User: The target is an AraC effector-binding domain-containing protein from Pseudoalteromonas.

Target sequence: MEVKTFAPRQVVGISTRTNNHYEQTEGEGHIIQLWQTFNQRYTPLLNQGATLYGIYSHYESDHHGDFKATVATDAAELIAHADKDQALQPQQLNAGRYLSFAAQGEMPQTVIRLWELVWRYFEQTDCPYQRAYLQDIEIYHHSDEVEIAISIL

Starting nanobody, numbered sequentially: QVQLQESGGGLVQAGGSLRLSCAASGGTFSIDYMAWFRQAPGKAREFAAGINRSGSSTDYEDSVKGRFTISRDNAKNTMYLQMNSLKPEDTAVYYCAAIIGFWNDNGVFVGYSIYWGKGTQVTVSS

Here is the predicted structure of the unmutated complex.
Amino acid sequence: MEVKTFAPRQVVGISTRTNNHYEQTEGEGHIIQLWQTFNQRYTPLLNQGATLYGIYSHYESDHHGDFKATVATDAAELIAHADKDQALQPQQLNAGRYLSFAAQGEMPQTVIRLWELVWRYFEQTDCPYQRAYLQDIEIYHHSDEVEIAISIL
Amino acid sequence: QVQLQESGGGLVQAGGSLRLSCAASGGTFSIDYMAWFRQAPGKAREFAAGINRSGSSTDYEDSVKGRFTISRDNAKNTMYLQMNSLKPEDTAVYYCAAIIGFWNDNGVFVGYSIYWGKGTQVTVSS
């Protein structure tokens, strides 16, 4: 766990609106359908080693309300393709302060356990950080490594 | 869509045992990881135990390690949680979860879906 200051980064991707209640009660919620669409339509266009991001933003309130989910990349080949596909929208990974959680291991259990750590951390009494609910980012690296960056005040 | 049905909950005295079952149907060949989560009254849902597809790797939350044993029977598409030496603090609704992972063409993990059961109540009296 580490406080990081991110610089802004341009990405392109596809988005949907959802909420955690829907995602927890519908097995194939909107977020995984978004990933399935991205993998079917855009992943074949990417070079090996492209970084993929899951981005949660435009929160109506906090994690109990609606938010925007985005699957995106900063790979140049998809940015160049965006002129030909109106579903691909430019977006930005926002600069700012983040509390970063990372783990490495077999998936999907590693990311499941990492989110448990994130939720538990912010639920503790007298947590030293407060979630900003600006933009939260899942970063999927080449290896069996995932990073979850939570925007903080 | 994967459908999950829990059974085996109930009332038990401290020190007793229960065995929970979770039967999965639909799309079950896609399930990469299965887990039990639990939610005590007024608390957030928390991970208790998990098992990968083959059963070769298991995970336990520290407070249940040594008392709970997760297993699965792939021929029946059923996961089990054997709960021994139960304590009043184990009182919770226990939820079965089935997790389907997704990998891109380069083998990099890119996301997952979680299917939840409706839960089964476990109550441990002192």
């Amino acid at each position: 766990m580490e406080v990081k200051t991110f610089a802004p980064r341009q990405v392109v991707g596809i988005s949907t609106r959802t909420n955690n209640h829907y995602e927890q009660t519908e097995g194939e919620g909107h977020i995984i359908q978004l990933w399935q669409t991205f993998n079917q339509r855009y992943t074949p266009l990417l070079n090996q080693g492209a970084t993929l991001y899951g981005i949660y933003s435009h929160y109506e309130s906090d994690h109990h309300g609606d938010f925007k989910a985005t699957v995106a990349t900063d790979a140049a080949e998809l940015i160049a393709h965006a002129d030909k596909d109106q579903a691909l929208q430019p977006q930005q990974l926002n600069a700012g302060r983040y509390l970063s959680f990372a783990a490495q291991g077999e998936m999907p259990q590693t990311v499941i356990r990492l989110w448990e750590l994130v939720w538990r951390y912010f639920e503790q009494t007298d947590c030293p950080y407060q979630r900003a609910y600006l933009q939260d980012i899942e970063i999927y690296h080449h290896s069996d490594e995932v990073e979850i960056a939570i925007s903080i005040l | 869509q994967v459908q999950l049905q829990e059974s085996g909950g109930g009332l038990v005295q401290a020190g007793g045992s229960l065995r929970l079952s979770c039967a999965a149907s639909g799309g079950t060949f896609s399930i990469d990881y299965m887990a039990w989560f639990r939610q005590a009254p007024g608390k957030a849902r928390e991970f208790a135990a998990g098992i990968n597809r083959s059963g070769s790797s298991t995970d336990y939350e520290d407070s249940v390690k040594g008392r709970f044993t997760i297993s699965r029977d792939n021929a029946k598409n059923t996961m089990y949680l054997q709960m021994n030496s139960l304590k009043p603090e184990d009182t919770a609704v226990y939820y079965c979860a089935a997790i389907i992972g997704f990998w891109n063409d380069n083998g990099v993990f890119v996301g997952y879906s979680i299917y939840w059961g409706k839960g089964t109540q476990v109550t441990v009296s002192s």

Expert: All structures here are computed, as is every judgment of whether binding rises, falls or holds; nothing is measured.

User: In the binder's CDR3, V108 rests against target H142, and Y112 against target V111 and I112. Are V108D and Y112W together a help, a hindrance or neither?

Expert: A predicted help, making this variant the parent. D108 hydrogen-bonds to H142, while W112 keeps the old contacts and adds packing and a hydrogen bond with target Y140. The larger ring plausibly covers this hydrophobic patch better, though either substitution could be responsible.

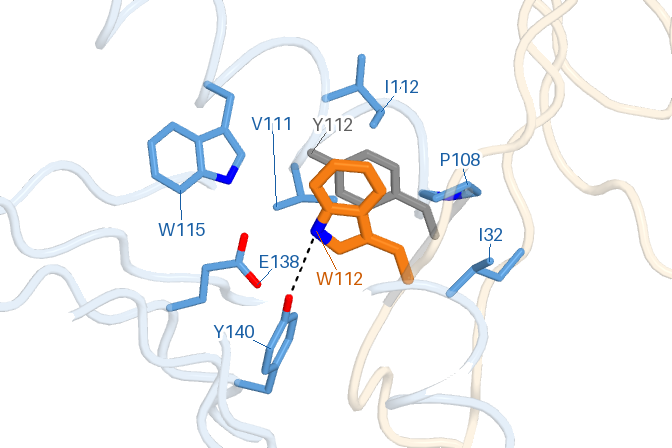
Y112W near target V111, I112 and Y140, with the old side chain gray, the new orange and target residues blue. Here and below, any dashes link polar atoms that lie close in one sampled model; some don't hold up in repeat predictions, and the text doesn't count them.

User: Binder G111 grazes target W35 and Y140, and binder S113 lies against target I32. Does G111V with S113A give better affinity than the parent?

Expert: No, far poorer predicted affinity. No reliable pose emerges. Branched valine may strain the loop, but the two effects cannot be separated.

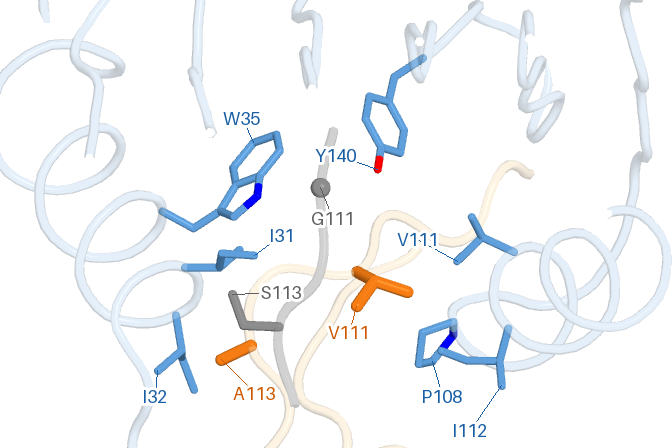
G111V and S113A overlaid on the parent's pose, near target I32, W35 and Y140.

User: Does S113N alone, at that contact with target I32, weaken or strengthen the association?

Expert: It weakens it in the prediction. Asparagine still meets I32, but binder D108 loses target H142 and binder R45 loses its hydrogen bond to target Q24's backbone. The longer side chain may nudge the binder out of place.

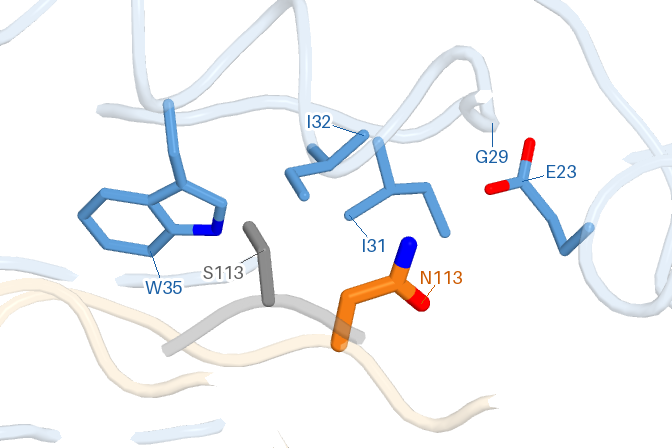
S113N beside target I31, I32 and W35.

User: N52, in the binder's CDR2, hydrogen-bonds to target E106, and binder D108 to target H142. With N52S and D108G, is binding tightened or loosened?

Expert: Loosened, by the look of the model. S52 has no lasting contact and G108 only brushes target S143. Losing both hydrogen bonds probably outweighs small gains elsewhere, though each one's share is unknown.

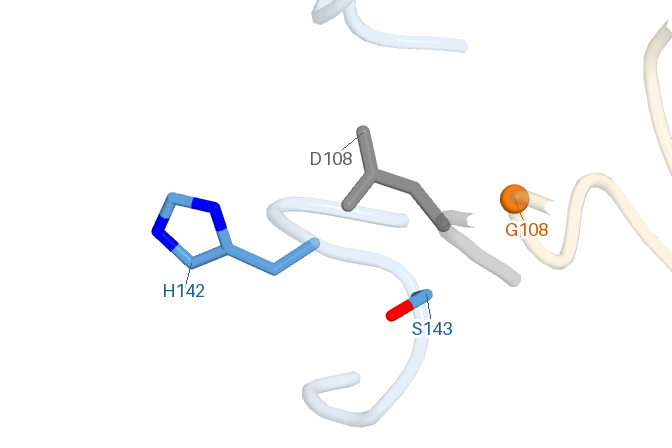
D108G near target H142 and S143.

User: N104, in the binder's CDR3, has no consistent target contact. Does N104L give the target a stronger partner?

Expert: Yes, a stronger predicted partner, and the new parent. Leucine settles against target L46, so the gain likely comes from replacing an idle polar group with a hydrophobic contact.

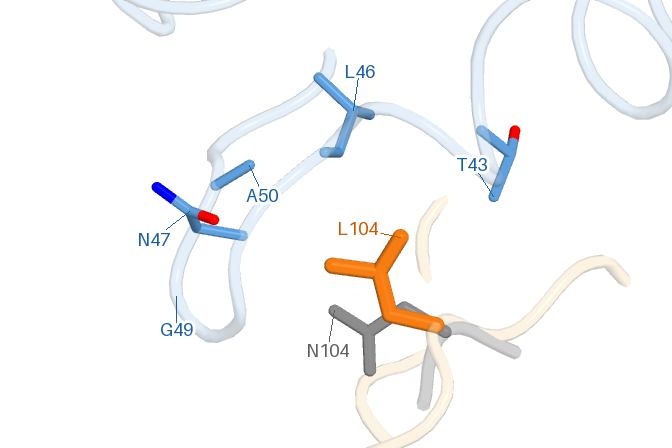
N104L near target T43, L46 and A50.

User: Binder F102 sits against target W35 and N39. What is the verdict on F102L?

Expert: A large predicted hindrance. Leucine keeps W35 and trades N39 for target Q36, while hydrogen bonds elsewhere disappear, including binder D108's to target H142. This helix face seems to favor a broad, flat ring.

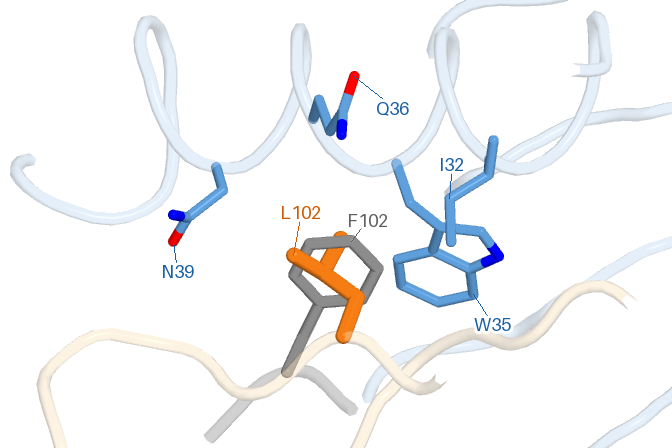
F102L beside target W35, Q36 and N39.

User: Binder G111 still only skims target W35 and Y140. Does G111D improve affinity over the parent?

Expert: Yes, predicted affinity is better, and this becomes the parent. Aspartate hydrogen-bonds to target I32's backbone and nestles against I32 and W35. Binder F102 and L104 also gain contacts on that helix, although binder R45 loses target Q24. A short polar anchor apparently seats the loop better.

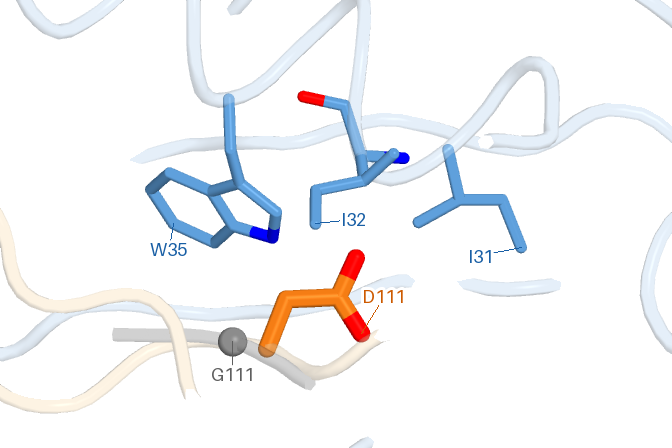
G111D near target I31, I32 and W35, with the old binder overlaid on the new pose.

User: Binder G101 lightly touches target P108, and binder Y115 lies on target E26 and G27. Does G101D with Y115L weaken or strengthen the association?

Expert: It is predicted to weaken it greatly, leaving no dependable pose. Lost glycine flexibility, an awkward charge or the missing aromatic ring could each contribute.

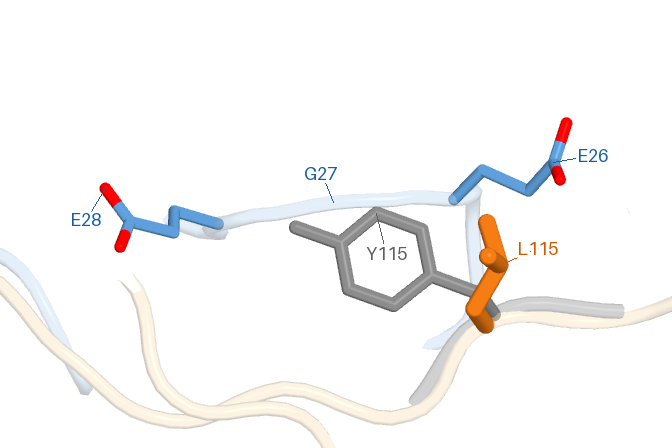
Y115L overlaid on the parent's pose, near target E26, G27 and E28.

User: Binder V110 fits against target W35 and L52, and its backbone hydrogen-bonds to W35. Does V110Y tighten or loosen binding?

Expert: It loosens it sharply in the model. Tyrosine still touches W35 but loses L52, and the backbone bond moves to target Y140. Binder F102 also lets go of target W35, Q36 and N39, suggesting that the bulky ring displaces the loop.

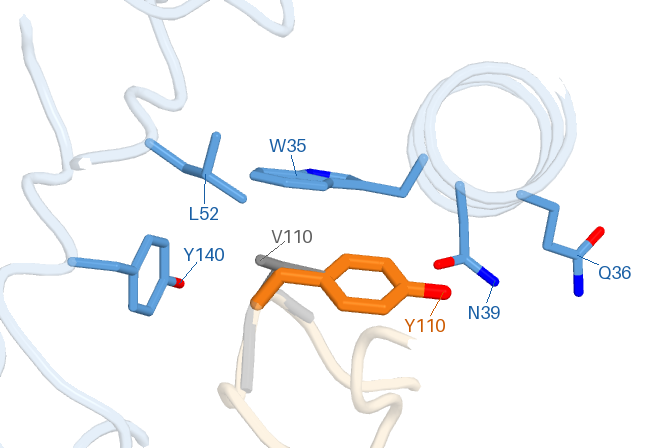
V110Y among target W35, L52 and Y140.

User: Binder S113 now only brushes target G27, E28 and I32. Does S113T make a stronger partner?

Expert: No, a roughly equivalent one by prediction, so the parent stays. Threonine leans on G27 and E28, and binder E61 gains a salt bridge to target R120, without net benefit. Keeping a small hydroxyl side chain may be why it fares better than asparagine.

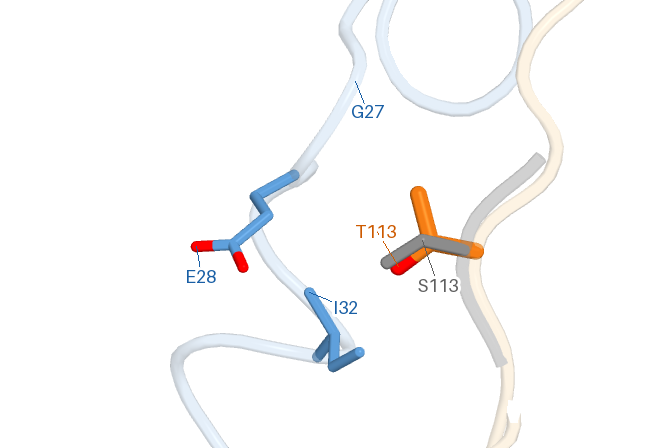
S113T near target G27, E28 and I32.

User: Back at binder V110, against target W35 and L52, does V110M help or hinder?

Expert: It is a large predicted hindrance. Methionine keeps both neighbors, but the backbone bond again switches from W35 to target Y140. Binder D111 comes near the like-charged target E138, and binder N52 loses its bond to target E106. As with tyrosine, the site seems too tight for a larger residue.

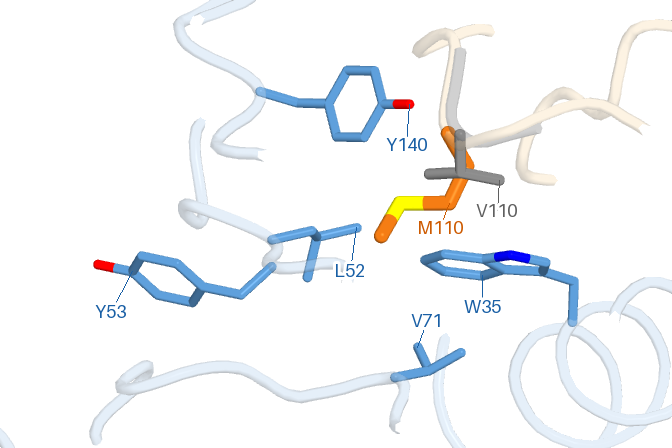
V110M among target W35, L52 and Y140.

User: Binder L104 now lies among target W35, F38, N39 and L52, and binder Y115 on target E26 and G27. Does L104Y with Y115K raise affinity?

Expert: No, predicted affinity is far poorer, with no trustworthy pose. Tyrosine may crowd leucine's niche, or losing the ring at 115 may matter; neither is isolated.

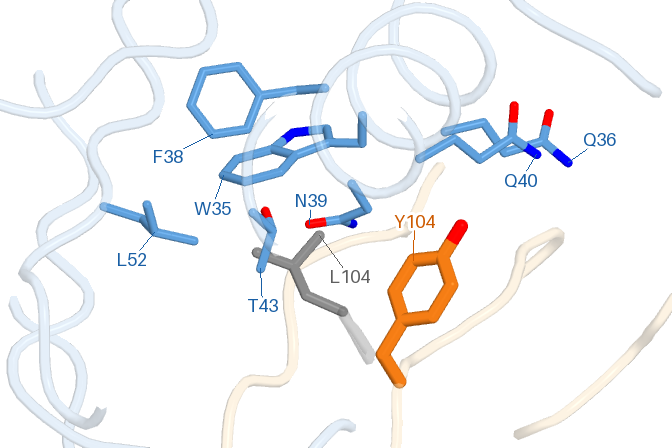
L104Y near target W35, F38, N39 and L52.

User: Does L104D alone, in that same niche, weaken or strengthen the association?

Expert: It weakens it severely in the prediction, and the pose is again uncertain. Burying a carboxylate among mostly hydrophobic residues would cost it its water with little in return.

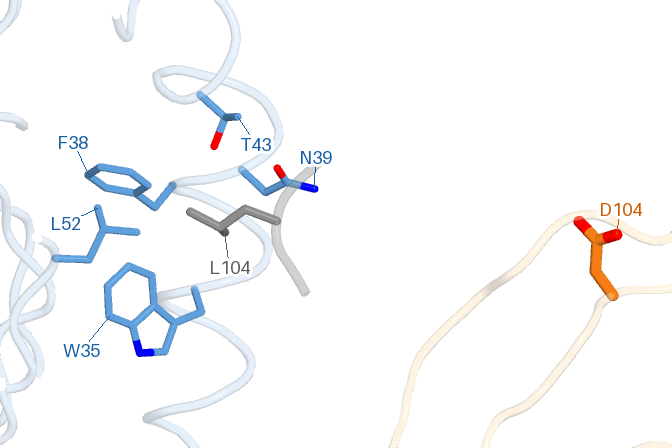
L104D overlaid on the parent's pose, near target W35, F38 and L52.

User: Binder F102 now spans target I32, W35, Q36 and N39. With F102I, is binding tightened or loosened?

Expert: Loosened, going by the model. Isoleucine reaches only I32, while binder D111 loses its hold on that residue and binder L104 loses target L52. Like leucine, it seems unable to replace the ring's coverage.

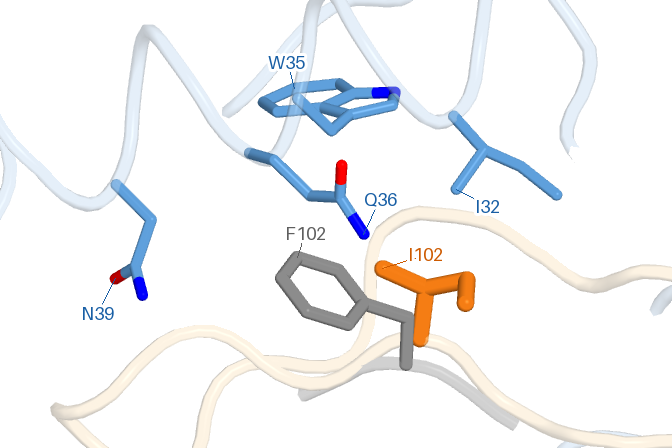
F102I beside target I32, W35, Q36 and N39.

User: D59, in the binder's CDR2, now just grazes target Q109 and R113, and binder V110 holds target W35 and L52. Does D59N with V110Y make a stronger partner?

Expert: No, a much weaker predicted one, with no convincing pose. V110Y is already damaging alone, so this says little about D59N.

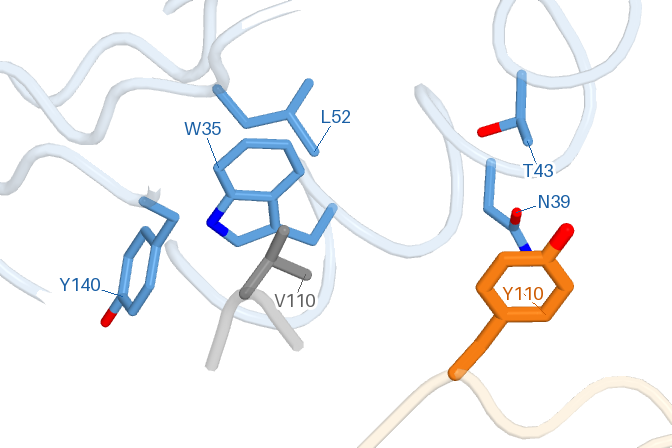
V110Y overlaid on the parent's pose, near target W35, L52 and Y140.

User: Binder N52 hydrogen-bonds to target E106. Is N52R a help or a hindrance?

Expert: A large predicted hindrance. Arginine forms no salt bridge with E106; the binder shifts, leaving it faintly touching target Q36 and Q40, and binder F102, L104 and D111 each lose a contact. Arginine is probably too long to take asparagine's place.

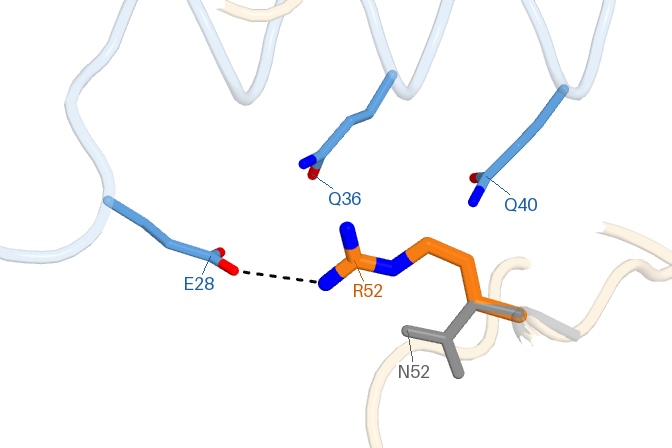
N52R near target Q36 and Q40, with the old binder overlaid on the new pose.

User: Which design is best overall, and what does this target want?

Expert: The best carries N104L, V108D, G111D and Y112W. It has a confidently modelled interface and far better predicted binding than the start.

Final sequence: QVQLQESGGGLVQAGGSLRLSCAASGGTFSIDYMAWFRQAPGKAREFAAGINRSGSSTDYEDSVKGRFTISRDNAKNTMYLQMNSLKPEDTAVYYCAAIIGFWLDNGDFVDWSIYWGKGTQVTVSS

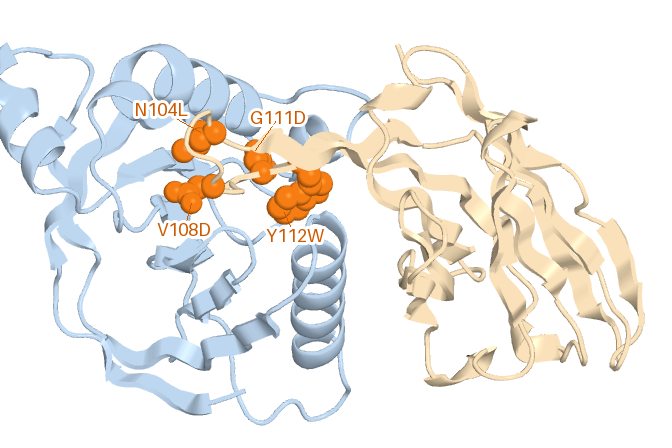
The final complex, target pale blue and binder pale orange, with side chains changed from the start as orange spheres.

The predictions favor a CDR3 that covers two mostly hydrophobic patches. Around target I32, W35, F38, N39 and L52, they favor binder residues of particular shapes: aromatic F102, aliphatic L104, compact V110, and D111 bonding to the target's backbone. Around target P108, V111, I112, W115 and Y140, the binder's I99, F109 and W112 supply the packing. W112 is supported only jointly with D108, which ends up against target L52.

At the binder's edges, the predictions favor N52 for its bond to target E106, and serine or threonine at 113. They disfavor enlarging V110, replacing F102 with leucine or isoleucine, and putting aspartate at 104, arginine at 52 or asparagine at 113. Keeping G101 and Y115 is prudent, though neither is tested alone.